The target is a Flavobacteriaceae response regulator with a CheY-like receiver domain and a winged-helix DNA-binding domain, though the sequence here may cover only one domain.

Target: MNKILIVEDDHNLGIMIEEMLGFSGYNVMLSRKPLNTNEDIIKHDIKLVLLDKLIYGVDGTDVCAKIRKTAATSKTPVLMMSALSNARENCMKAGASDFISKPFDMADLIAKIEQLLPK

Starting antibody Fv: VH: QVQLVQSGAEVKKPGASVKVSCKASGYTDTFYVINWMRQAPGQGLEWMGWILVQLGIIKYADKFQGRVTFTLDTSISTAYMELSRLRSDDTAVYYCARADLPLSFALRYWGQGTLVTVSS VL: DVVMTQSPLSLPVTLGQPASISCRSSQSLVKSSGITSLHWYLQKPGQSPQLLIYKVSNRLSGVPDRFSGSGSGTDFTLKISRVEAEDVGVYYCMQVLLGRYTFGQGTKLEIK

The predicted pose of the binder on its target:
Amino acid sequence: MNKILIVEDDHNLGIMIEEMLGFSGYNVMLSRKPLNTNEDIIKHDIKLVLLDKLIYGVDGTDVCAKIRKTAATSKTPVLMMSALSNARENCMKAGASDFISKPFDMADLIAKIEQLLPK
Amino acid sequence: QVQLVQSGAEVKKPGASVKVSCKASGYTDTFYVINWMRQAPGQGLEWMGWILVQLGIIKYADKFQGRVTFTLDTSISTAYMELSRLRSDDTAVYYCARADLPLSFALRYWGQGTLVTVSS
Amino acid sequence: DVVMTQSPLSLPVTLGQPASISCRSSQSLVKSSGITSLHWYLQKPGQSPQLLIYKVSNRLSGVPDRFSGSGSGTDFTLKISRVEAEDVGVYYCMQVLLGRYTFGQGTKLEIK
Repeated sequence: MNKILIVEDDHNLGIMIEEMLGFSGYNVMLSRKPLNTNEDIIKHDIKLVLLDKLIYGVDGTDVCAKIRKTAATSKTPVLMMSALSNARENCMKAGASDFISKPFDMADLIAKIEQLLPK
Repeated sequence: QVQLVQSGAEVKKPGASVKVSCKASGYTDTFYVINWMRQAPGQGLEWMGWILVQLGIIKYADKFQGRVTFTLDTSISTAYMELSRLRSDDTAVYYCARADLPLSFALRYWGQGTLVTVSS
Repeated sequence: DVVMTQSPLSLPVTLGQPASISCRSSQSLVKSSGITSLHWYLQKPGQSPQLLIYKVSNRLSGVPDRFSGSGSGTDFTLKISRVEAEDVGVYYCMQVLLGRYTFGQGTKLEIK
């Protein structure tokens, strides 16, 4: 069972994503502590990180860059999400595996997750 | 406001198939699934699986995998459950029920049930 | 898979007295968000099941306040503070984890 880490500060959005992905059969973990992300990936054997670009004032691109820089996590898929119209380029430069704009269709989110999860 | 109306009772012979319909009415603005359950005479409820209407994602309970098929006709707001290779122990009342995301997929709306009798 | 175990399976009760139904899961139902997808249903004689309580303790609109749900982790309870004749039927707990639904065996409540 592939475990997904959701790093999101919007409690309602985070719960909605957790409920929908969990119902669809994904094992999910919701985090509102962006600075713990590398530790969480290792501790919980996370197979994909769904990462908001802005989390309580923390820039998710910095979190993504740290994932890439740490040997144990450097290949973990990271799907970044943002409402900011020009965020995609910055997320991809930081090492994101893919990007999704908010608001998003849940079908699109699930499709991107499926493309990124280990087969 | 949401109503689920199922097709009428069926009598089948062993080896046949049955297709039960579940027509939904009422407006919806949230993600939901149509679940299928059955209840043999004097027994408890048994989950058969669901179809997530907006996304077309299907999950079958392991026991029914390979014998059950869920389909959807969105033009008439109708979900279908087809159970093949019927046996006498498939005699049961079959229910559809709708589960919505905001209630954490509790089964809020239930159809009236469809009695399927399998007799040799 | 998650196994849901109810007790008692048969519950004769005197009108106006309290009733309590236990439901136990084989594993924790608590998600990382804190949400627990444990729900309660009543099937009255000759009727389809109906939702009473969702997410452990939330009464569905129209359900009398004599019904209450509680519990956490693996142990859950449905209570009826004063049983009325209309409460007769079979009560089911149900869990939803990873999109898989599991019902308890049912508890038949009867007026003695």

The site is mostly helical. Target Phe23 is surrounded by heavy Val33, Trp50 and Phe105 and light Val96 and Tyr101. On one side, heavy Phe31, Leu52 and Leu55 cover a nonpolar patch made of target Met20, Met106 and Ala107. On the other, target Glu18 hydrogen-bonds to light Ser32 and Ser33, while target Glu19 forms a salt bridge with light Lys31 and a hydrogen bond with heavy Ser104.

Antibody residues are labelled heavy or light and numbered sequentially along each chain. Each design is compared with the parent, meaning the best design so far. All structures and outcomes here are computed predictions, with no experimental test behind them.

## Design 1: light 99

Light G99T is disfavored by the calculation. The CDR-L3 glycine only grazes target Gly22 and Phe23, and the variant has no reliable pose to inspect. A branched side chain may crowd this spot, or the loop may need glycine's backbone freedom.

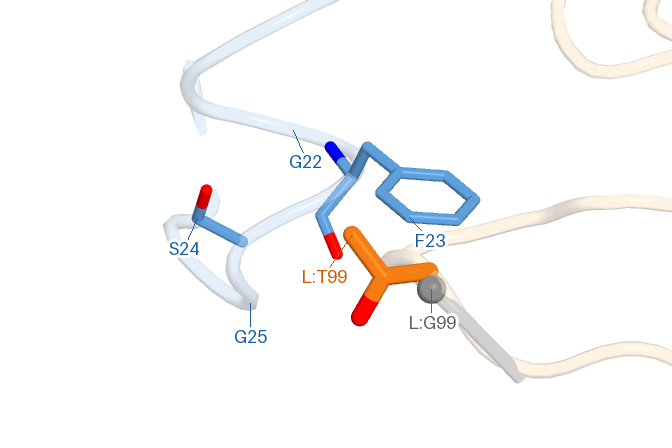
Light G99T overlaid on the parent's pose near target Gly22 and Phe23, with the old residue gray, the new one orange and the target blue. These views use one predicted model apiece and draw its polar contacts as dashes; the text follows the consensus of the predictions, so the two can differ.

## Design 2: heavy 50 and light 37

Heavy W50M + light S37Y underperforms in silico. In the parent, heavy Trp50 lies against target Phe23, and light Ser37 just reaches target Glu19. The variant cannot be placed with confidence. Losing a broad aromatic face could be responsible, as could adding bulk beside the glutamate.

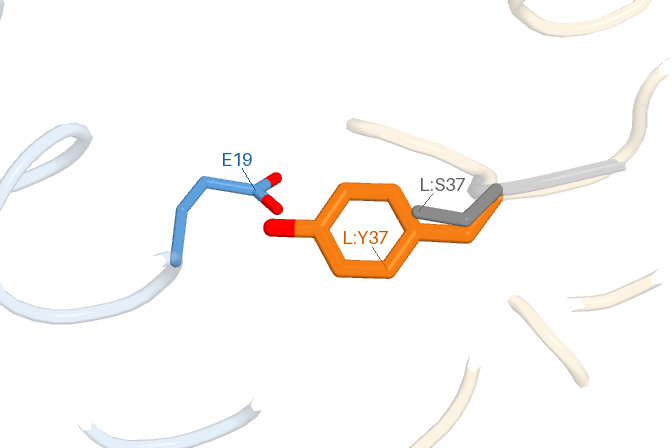
Light S37Y overlaid on the parent's pose, beside target Glu19.

## Design 3: light 98

Light L98Y comes out about level with the parent and is not kept. The leucine skims the target, whereas tyrosine rests on target Met1, Tyr26 and Asn27. Extra contact here evidently need not improve a design.

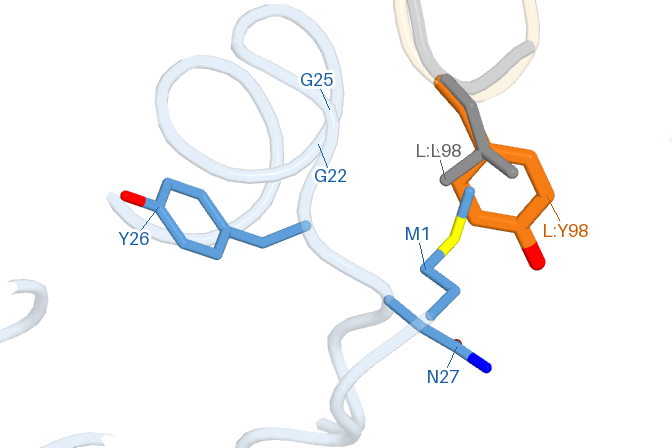
Light L98Y with target Met1, Tyr26 and Asn27.

## Design 4: heavy 105 and light 33

Heavy F105L + light S33R is inferior by the score. The replacements remove an aromatic partner of target Phe23 and a hydroxyl that bonds to target Glu18, and no dependable pose emerges. Arginine can pair with glutamate but may be too long where serine already reaches. Either replacement could account for the result.

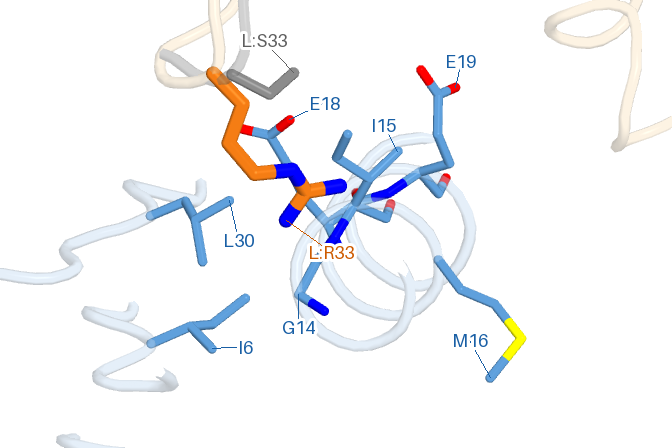
Light S33R overlaid on the parent's pose, near target Ile15, Glu18 and Glu19.

## Design 5: light 37

With light S37K, the modelled interaction gets weaker. The serine sits at the fringe of target Glu19, so lysine might seem to offer a salt bridge, but the variant's pose is uncertain. That glutamate already has light Lys31 and heavy Ser104 as partners. Limited room would fit both this result and the earlier tyrosine design.

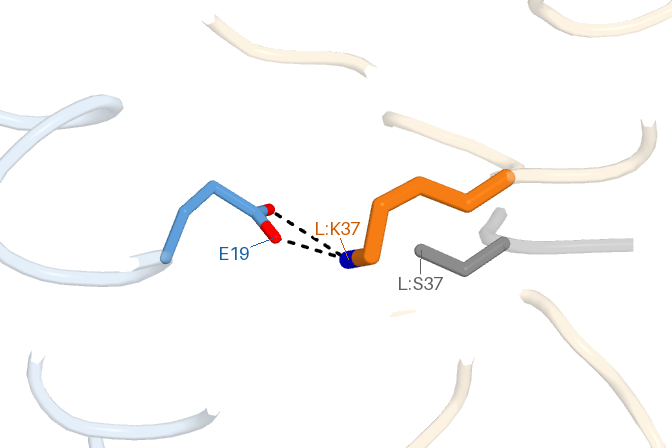
Light S37K beside target Glu19.

## Design 6: light 33 and 101

The calculation disfavors light S33E + Y101E. No trustworthy pose is available, but the parent suggests two problems. One new carboxylate replaces a hydrogen-bond donor to target Glu18, inviting repulsion. The other replaces a ring against target Phe23, putting charge in nonpolar surroundings.

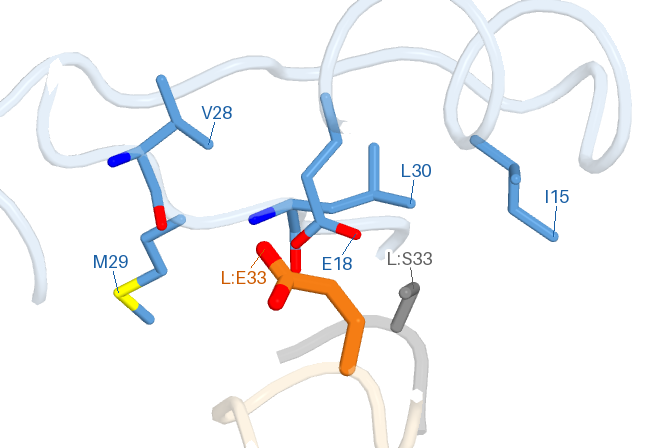
Light S33E overlaid on the parent's pose, near target Ile15, Glu18 and Leu30.

## Design 7: heavy 55 and light 35

Heavy L55D + light I35F roughly ties with the parent and is set aside. Heavy Asp55 still meets target Ala107, and light Phe35 still meets target Ile15, while light Lys31 loses its packing against target Glu19. Both positions may be tolerant, or opposing effects may cancel.

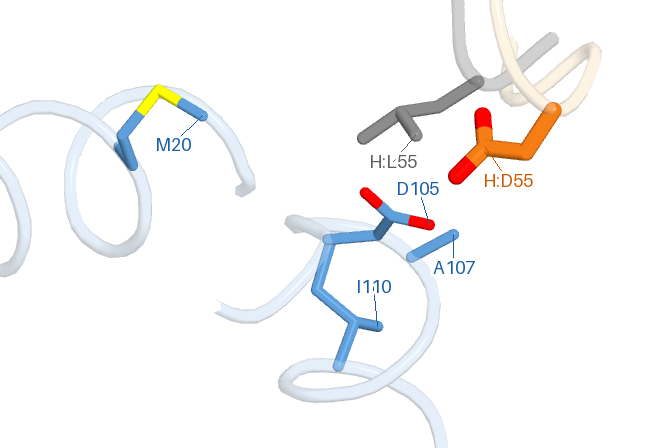
Heavy L55D with target Met20, Asp105, Ala107 and Ile110.

## Design 8: heavy 31

Heavy F31Y outperforms the parent in silico and is carried forward. The CDR-H1 ring keeps its contacts with target Met20 and Met106 and gains a hydrogen bond to the Met106 backbone. The added hydroxyl is the likely reason, since it supplies a polar anchor without sacrificing the ring's fit against the methionines.

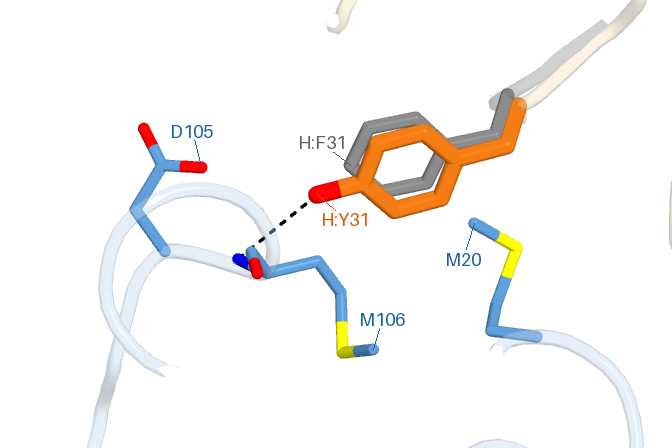
Heavy F31Y with target Met20, Asp105 and Met106.

## Design 9: heavy 31

Heavy Y31H is inferior by the score, so tyrosine stays. Histidine holds no stable contact with the target, giving up both the methionine packing and the backbone hydrogen bond. It is probably too short and polar for the job. Heavy Phe105 picks up target Met20, but that does not compensate.

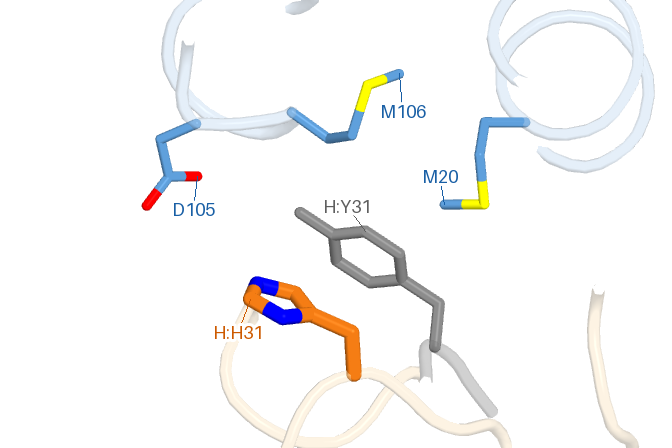
Heavy Y31H with target Met20, Asp105 and Met106.

## Design 10: heavy 55 and 104

Heavy L55Y + S104R makes the modelled interaction much weaker. In the parent, heavy Leu55 touches target Met106 and Ala107, and heavy Ser104 hydrogen-bonds to target Glu19. Both replacements add bulk, and the variant has no convincing pose. Crowding is plausible, particularly around the glutamate, but neither replacement is tested alone.

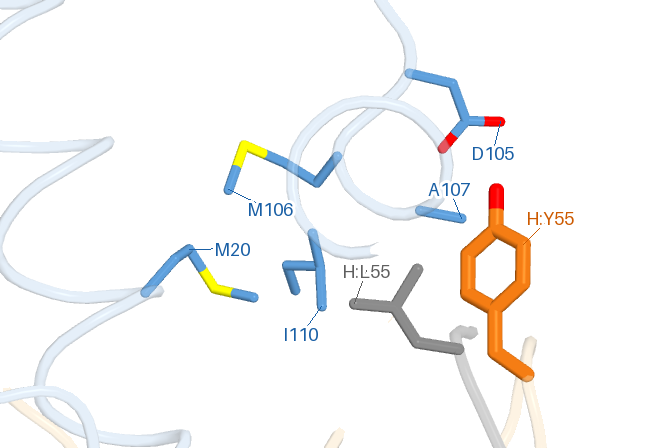
Heavy L55Y overlaid on the parent's pose, near target Met20, Met106 and Ala107.

## Design 11: heavy 33 and 108

Heavy V33A + R108Q is strongly favored by the calculation and becomes the parent. Heavy Ala33 touches target Phe23 as valine does, while heavy Leu52 now reaches that ring too and heavy Phe105 gains target Met20. The smaller residue may let neighboring side chains settle closer to the helix. Neither arginine nor glutamine at heavy 108 contacts the target consistently, but an indirect effect on CDR-H3 is possible, so the credit belongs to the pair.

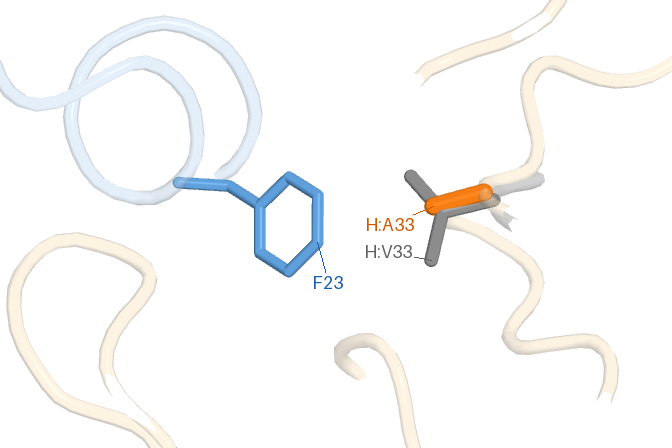
Heavy V33A beside target Phe23.

## Design 12: light 96

Light V96L leaves the modelled interaction essentially unchanged, and valine stays. Both side chains lean on target Phe23, so this CDR-L3 position seems to accept a slightly larger aliphatic residue without benefiting from it.

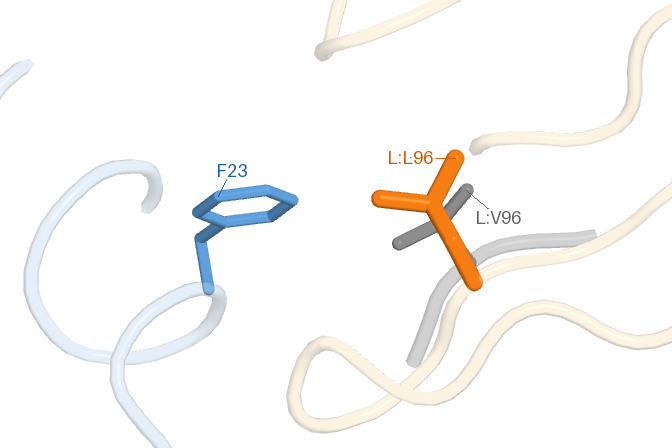
Light V96L beside target Phe23.

## Design 13: heavy 105

Heavy F105M underperforms in silico and is dropped. Methionine keeps the contact with target Phe23 but loses target Met20, and heavy Leu52 also comes away from target Phe23. A rigid ring probably organizes this cluster better than an aliphatic chain, which agrees with the earlier design containing heavy F105L.

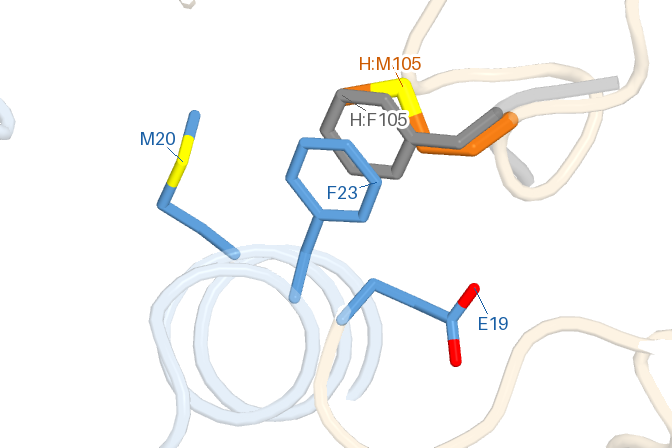
Heavy F105M with target Glu19, Met20 and Phe23.

## Design 14: heavy 57 and light 32

Heavy I57L + light S32W is superior by the score, and both replacements are kept. Light Trp32 gives up serine's hydrogen bonds to target Glu18 and the Leu30 backbone, but retains its own backbone bond to Glu18. Its packing extends from target Met29 to Leu30 and His44.

In CDR-H2, heavy Leu57 settles against target Ser24, which isoleucine only brushes, and heavy Leu55 gains target Met20. Broader packing may outweigh the lost hydrogen bonds, though the contributions of the two replacements cannot be separated.

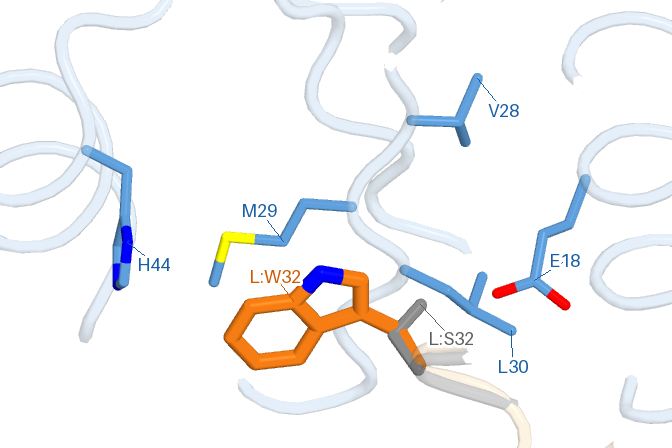
Light S32W with target Glu18, Met29, Leu30 and His44.

## The resulting design

The best design overall carries heavy F31Y + V33A + I57L + R108Q and light S32W, and it far outperforms the start in silico.

Final Fv: VH: QVQLVQSGAEVKKPGASVKVSCKASGYTDTYYAINWMRQAPGQGLEWMGWILVQLGLIKYADKFQGRVTFTLDTSISTAYMELSRLRSDDTAVYYCARADLPLSFALQYWGQGTLVTVSS VL: DVVMTQSPLSLPVTLGQPASISCRSSQSLVKWSGITSLHWYLQKPGQSPQLLIYKVSNRLSGVPDRFSGSGSGTDFTLKISRVEAEDVGVYYCMQVLLGRYTFGQGTKLEIK

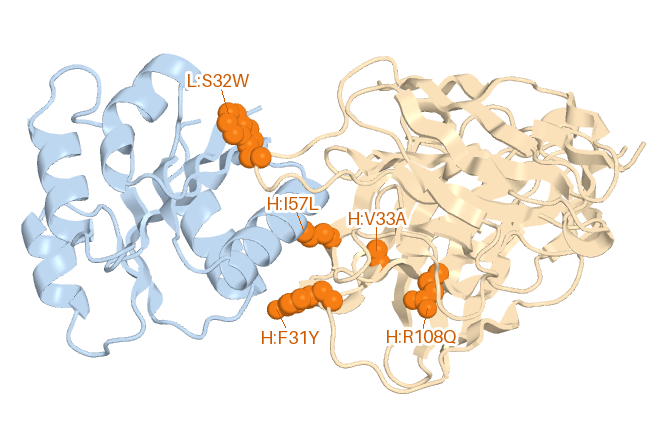
The whole final complex, with the target pale blue, the antibody pale orange and side chains that differ from the start as orange spheres.

The predictions favor a nonpolar enclosure for target Phe23, with aromatics at heavy 50, heavy 105 and light 101, leucine at heavy 52, and valine or leucine at light 96. Alanine at heavy 33 is favored together with glutamine at heavy 108. At heavy 31, tyrosine suits the target's methionine patch by combining packing with a backbone hydrogen bond. Light Trp32 and heavy Leu57, also favored as a pair, extend the covered surface.

Around target Glu18 and Glu19, the predictions favor keeping light Lys31 and small serines at light 33, light 37 and heavy 104. Designs with bulky or charged residues at those serine positions all fare worse, even when the charge is complementary, although most carry a second replacement. The calculations also argue against threonine in place of light Gly99, histidine at heavy 31, and removing the aromatic rings around target Phe23.